The starting design was a 92-residue minibinder that laid its first two helices against a helix and the following loop of its target, the methylated-DNA-(protein)-cysteine S-methyltransferase DNA binding protein.

Target sequence: MQQEPDEFAELVLEVAERIPPGRVLSYGDVAELLGRGGPRQVGRVMARWGGGVPWWRVIRADGSPPPGHEVRALQEYLAEGTPLGQDGTRVDMRRARWDGRS

Starting design: SKVSEAFMMAALLLLVESPDPQAKQNVLNAVAKMGPETMLRFAKKIKENADKFTEQELRDIYQGLYNLAMELKEKEGSSPEMEALLKFLREQ

A model of the two together, with the target as the first chain:
Amino acid sequence: MQQEPDEFAELVLEVAERIPPGRVLSYGDVAELLGRGGPRQVGRVMARWGGGVPWWRVIRADGSPPPGHEVRALQEYLAEGTPLGQDGTRVDMRRARWDGRS
Amino acid sequence: SKVSEAFMMAALLLLVESPDPQAKQNVLNAVAKMGPETMLRFAKKIKENADKFTEQELRDIYQGLYNLAMELKEKEGSSPEMEALLKFLREQ
């Protein structure tokens, strides 16, 4: 296993750092923005290297926070005003999705 | 159907821990968007955790919820859930 992030991982982390407060991307959205990789590869990067970036802003396409971190992620969404779904378990991806520009 | 306990816990913790007035207002706004039944659940959760707040913080939180409830009632009209919420808040 690599002990440091490779070029792809660094690109993923750089995208995550650029997502504005109150906005999110899915793992697939990140891959699409980079023009390479896929949601699984992005998810692995976030799982291994994401602790130092706004990791709650890179999530599943269904709006679910990373497993095991639901309360912490929800605190961040509430603090940032991120749109949530009706039961409060998920981000409302339709409203919260970042367009990659800003 | 029911707003999750994770949401309720995150909202409570943010009100207890955050020094940021805007983050606290964002919490109350998010709770209100979930409707009067959720607002009542949250108001009761605040009461159950009253020892984590000063008296002034409690008054401010309940006043904020009351103001949001009145705004929601004006926009959407009343319901049994709204009247239950207002009754609870007036008693605080």
């Amino acid at each position: 296993m690599q002990q440091e992030p490779d070029e792809f991982a660094e690109l993923v982390l750089e995208v995550a750092e650029r997502i504005p407060p109150g906005r999110v991307l899915s793992y697939g959205d990140v891959a699409e923005l980079l023009g390479r990789g896929g949601p699984r590869q992005v998810g692995r990067v976030m799982a291994r290297w994401g602790g130092g970036v706004p990791w709650w802003r890179v999530i599943r396409a269904d709006g679910s926070p990373p497993p095991g971190h639901e309360v912490r992620a929800l605190q961040e969404y509430l603090a940032e005003g991120t749109p949530l779904g009706q039961d409060g378990t998920r981000v409302d991806m339709r409203r919260a999705r970042w367009d990659g520009r800003s | 159907s029911k707003v999750s306990e994770a949401f309720m816990m995150a909202a409570l913790l943010l009100l207890v821990e955050s020094p940021d007035p805007q983050a606290k207002q964002n919490v109350l706004n998010a709770v209100a968007k979930m409707g009067p039944e959720t607002m009542l659940r949250f108001a009761k959760k605040i009461k159950e955790n009253a020892d984590k707040f000063t008296e002034q913080e409690l008054r401010d939180i309940y006043q904020g919820l009351y103001n949001l409830a009145m705004e929601l009632k004006e926009k959407e009209g009343s319901s049994p859930e709204m009247e239950a919420l207002l009754k609870f808040l007036r008693e605080q």

The binder's first helix set Phe7 against target Leu78, Leu84 and Gly88, while Ser4, just before that helix, made a backbone-to-backbone hydrogen bond with target Asp87. The second helix reached target Ala79, Gly81 and Gln86. All structures and outcomes here were computed, and no affinity was measured. Each step was compared with the best design so far, called the parent.

The first step combined A10I and L13M in the first helix, where Ala10 touched target Leu74 and Gln75, and Leu13 touched Gln75. The pair was predicted to be neutral for binding and was not kept. Ile10 additionally reached target Val71 and Leu78, and Met13 stayed on Gln75, but binder Leu14 lost target Ala79, so gains and losses may have cancelled.

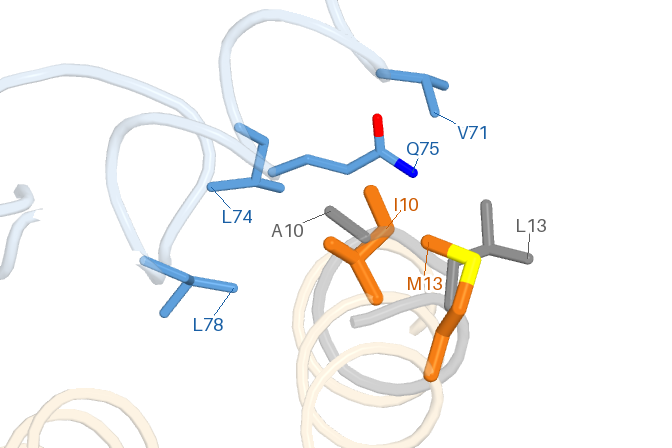
A10I and L13M beside target Val71, Leu74, Gln75 and Leu78, with old side chains gray, new ones orange and target residues blue. The close-ups each come from a single predicted structure, whose polar contacts are dashed; the text counts only contacts that most of the models share.

N26L replaced a second-helix asparagine that hydrogen-bonded to the backbone of target Ala79 and rested against Gly81. It rendered the binder far less potent in the prediction. The variant could not be placed reliably on the target. Leucine's side chain cannot hydrogen-bond, so an important anchor had probably gone.

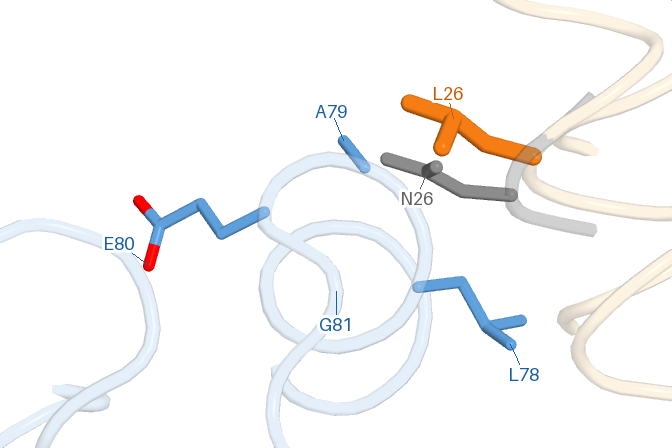
N26L, overlaid on the parent's pose, with target Leu78, Ala79, Glu80 and Gly81.

M9L changed a first-helix methionine that only grazed target Val71. The modelling suggested that this variant might well bind more tightly, and it became the parent. Leu9 packed against Val71, probably because a branched, less flexible side chain settled more readily onto that small hydrophobic surface.

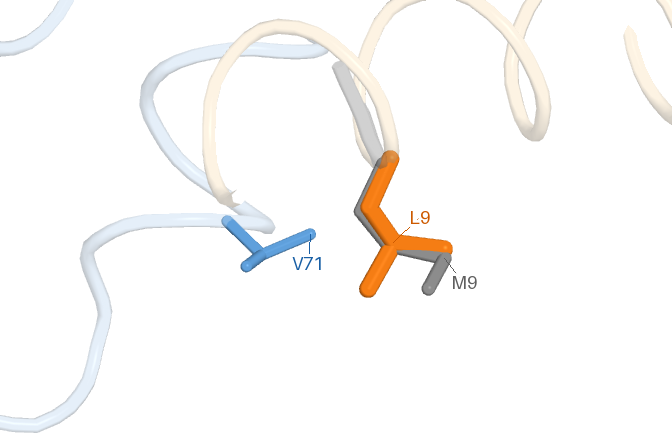
M9L beside target Val71.

N26Y put an aromatic ring in place of the amide bonded to the backbone of target Ala79. The computed call was a large loss. Tyr26 lay against target Ala79, Glu80 and Gly81 without making the hydrogen bond. As with leucine, nonpolar surface apparently could not substitute for a well-placed polar group.

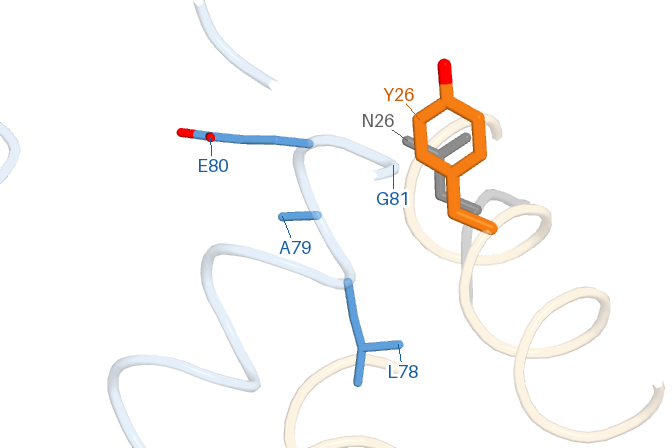
N26Y with target Leu78, Ala79, Glu80 and Gly81.

K2Y altered the binder's N-terminal loop, where Lys2 brushed target Asp87. Set against the parent, the variant was indistinguishable in predicted binding, and lysine stayed. Tyr2 only skimmed target Gln86 and Asp87, presumably too peripheral to matter.

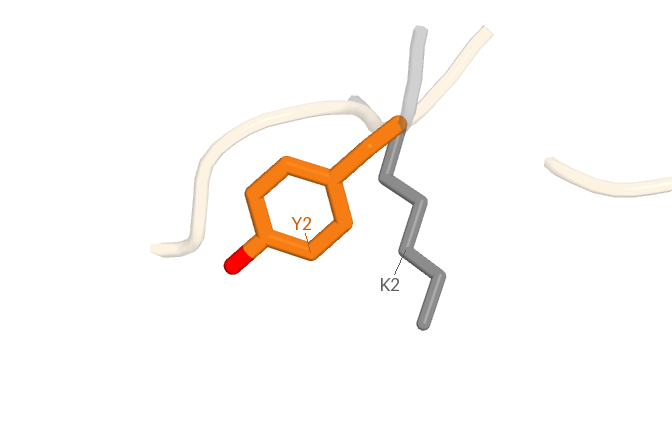
K2Y, with no target residue near enough to be drawn.

V27I added a carbon to a second-helix valine that scarcely reached target Leu78. It was predicted to be strongly detrimental to binding. Ile27 did pack against Leu78, but target Gln75 lost both its contact with binder Leu13 and a hydrogen bond from binder Glu17. The extra bulk may have levered the first helix away.

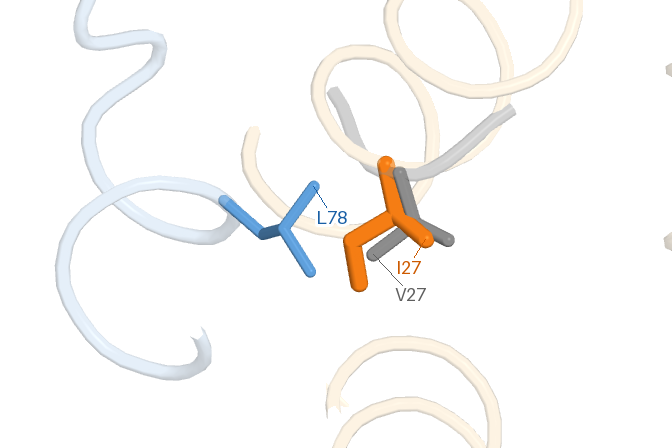
V27I beside target Leu78.

A30V and M34F came together in the second helix, where Ala30 lightly touched target Leu78 and Met34 lay on Gln86. They left the modelled binder much less potent. Val30 packed on Leu78, Phe34 remained on Gln86, and binder Lys33 was no longer near target Arg95. These contacts did not explain the loss, and neither replacement was tested alone.

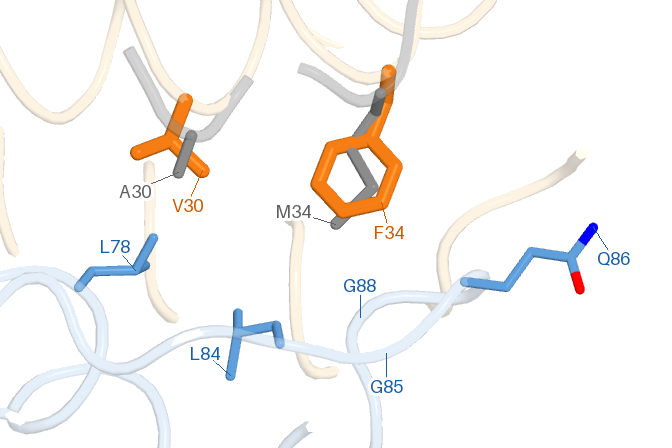
A30V and M34F with target Leu78, Leu84, Gly85, Gln86 and Gly88.

The next step paired F7M with A11M in the first helix. Phe7 had covered target Leu78, Leu84 and Gly88, while Ala11 just reached Leu78. This variant was expected to bind far less tightly than the parent. Met7 exchanged target Leu84 for Leu74, and Met11 pressed on Leu78. Binder Asn26 gained a hydrogen bond to the Leu78 backbone, but the bonds from binder Ser4 to target Asp87 and binder Glu17 to target Gln75 disappeared. Losing the ring, crowding Leu78, or both may have shifted the pose.

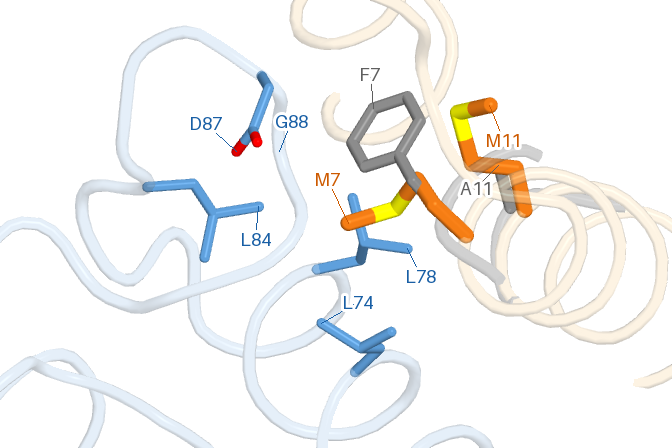
F7M and A11M with target Leu74, Leu78, Leu84, Asp87 and Gly88.

A10L enlarged the alanine facing target Leu74 and Gln75. The call was a large loss in predicted binding. Leu10 added target Val71, but binder Leu9, Leu13 and Leu14 lost Val71, Gln75 and Ala79, respectively. Since isoleucine had been tolerated here alongside L13M, leucine's shape, more than its volume, probably propped the helices apart.

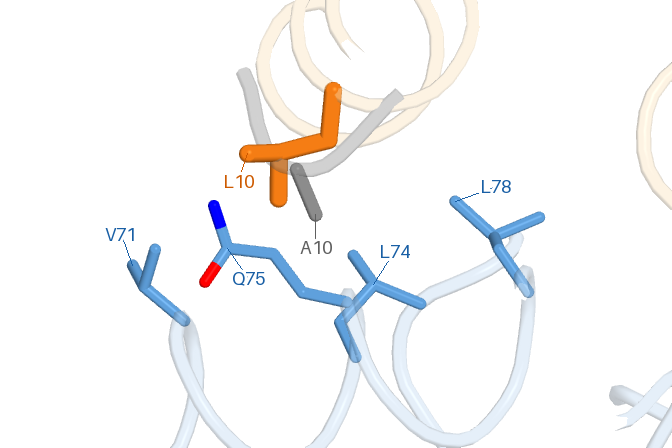
A10L with target Val71, Leu74, Gln75 and Leu78.

A11S added a hydroxyl to the alanine at the edge of target Leu78. Its computed binding could not be told from the parent's, and alanine was retained. Ser11 made the same marginal contact, suggesting room for a small side chain, whether polar or not.

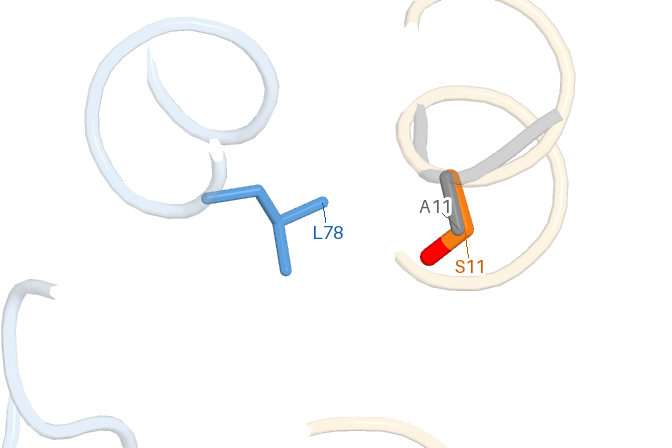
A11S beside target Leu78.

K33E and K45Y were made together. Lys33, in the second helix, sat near the likewise positive target Arg95, while Lys45, in the third, had no consistent target contact. The pair was predicted to benefit binding, and both were carried forward. Glu33 formed a salt bridge with Arg95 and Tyr45 stayed out of the interface, although binder Glu17 lost its bond to target Gln75. Turning repulsion into attraction was the likeliest explanation, but this step did not separate the two replacements.

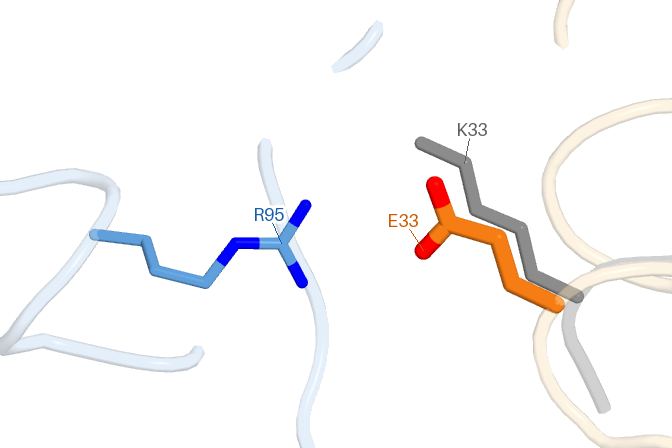
K33E beside target Arg95.

F7Y and E33R changed the ring lying on target Leu78, Leu84 and Gly88 and the glutamate paired with Arg95. Together they made the binder far less potent in the calculation. Tyr7 kept the ring's partners, Arg33 found no stable contact, and binder Asn26 came off target Gly81. Losing the salt bridge plausibly contributed, though the new hydroxyl may have too.

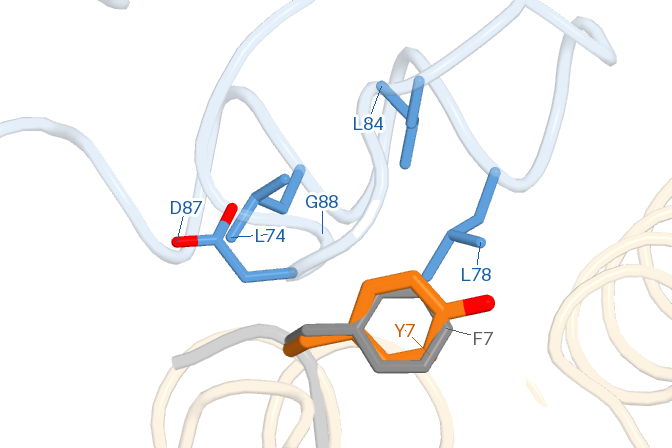
F7Y with target Leu74, Leu78, Leu84, Asp87 and Gly88.

L13Q put an amide in place of the first-helix leucine resting on target Gln75. Taken alone, this variant was expected to bind about as tightly as the parent, and leucine stayed. Gln13 hydrogen-bonded to Gln75, while binder Leu14 lost its contact with that residue, so the new bond may simply have offset the lost packing.

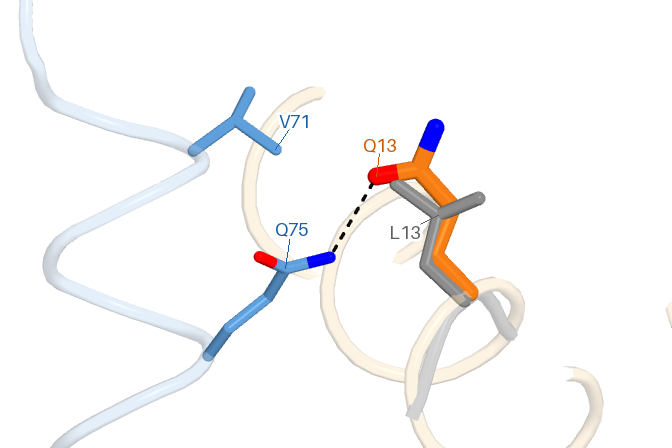
L13Q with target Val71 and Gln75.

F7Y was then combined with L9I, changing the ring on target Leu78, Leu84 and Gly88 along with the leucine on target Val71. The predicted binding call was a loss. Both new side chains kept their predecessors' partners, yet binder Asn26 again lost target Gly81. That recurrence hinted that the hydroxyl disturbed the fit, although F7Y was never tested alone.

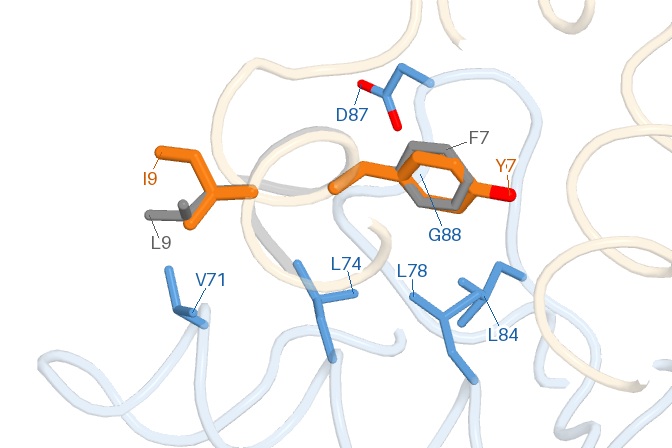
F7Y and L9I with target Val71, Leu74, Leu78, Leu84, Asp87 and Gly88.

V3L lengthened a valine in the N-terminal loop that lay against target Asp87. Beside the parent, its modelled binding was indistinguishable, and it was not kept. Leu3 only grazed Asp87, suggesting that this side-chain contact counted for little.

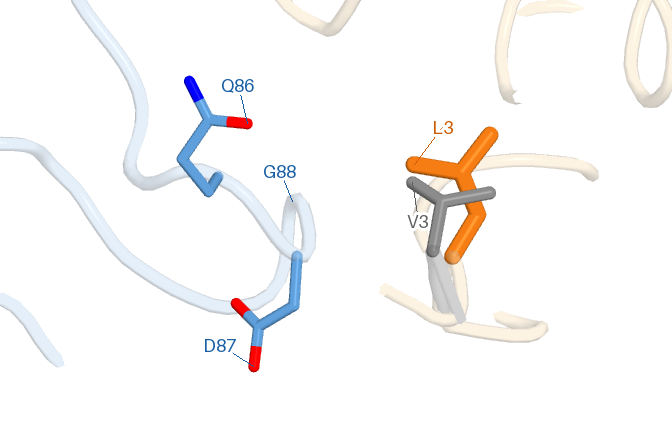
V3L with target Gln86, Asp87 and Gly88.

L14V shortened a first-helix leucine that touched target Gln75, Leu78 and Ala79. It was predicted to be beneficial for binding and was kept. Val14 retained only Gln75, but binder Glu17 regained its hydrogen bond to that residue, and binder Ser4 added one to the backbone of target Asp87. The smaller side chain probably let the helix seat better at both ends.

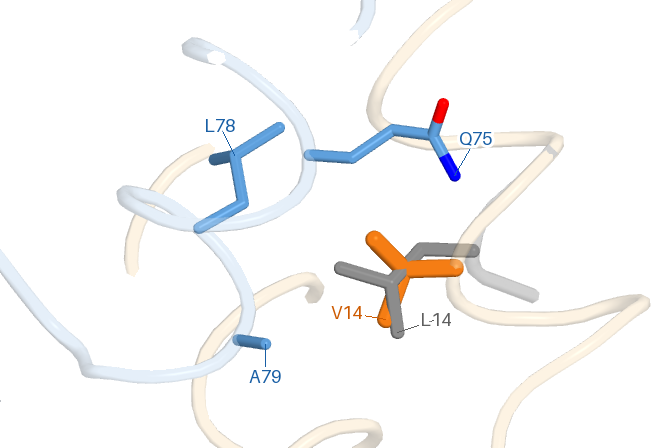
L14V with target Gln75, Leu78 and Ala79.

The best design overall carried M9L, L14V, K33E and K45Y. Its interface was confidently modelled, and its predicted binding was far better than the start's.

Final design: SKVSEAFMLAALLVLVESPDPQAKQNVLNAVAEMGPETMLRFAKYIKENADKFTEQELRDIYQGLYNLAMELKEKEGSSPEMEALLKFLREQ

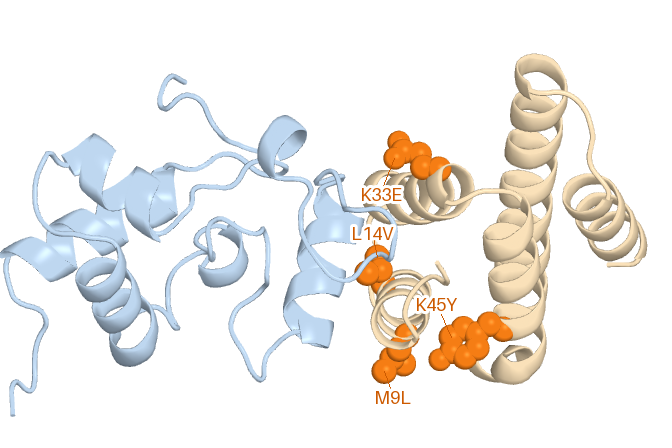
The whole final complex, with the target pale blue, the binder pale orange and side chains that differ from the start as orange spheres.

For this target, the predictions favored a binder with Phe7 on the patch formed by target Leu78, Leu84 and Gly88, Leu9 on target Val71, and the small amide of Asn26 bonded to the backbone of target Ala79. Hydrogen bonds from binder Ser4 to target Asp87 and binder Glu17 to target Gln75 flanked that core, and an acidic residue at binder position 33 appeared to suit target Arg95. Binder positions 2, 3 and 13 tolerated the replacements tried.

Against the target helix, the predictions favored compact binder side chains: valine at 14 and 27, alanine at 10 (with isoleucine tolerated), and probably small residues at 11 and 30. They argued against leucine at 10, giving up the amide at 26 and, less certainly, tyrosine at 7 or a positive charge at 33. Extra bulk aimed at target Leu78 never improved predicted binding, and usually came at the cost of contacts elsewhere.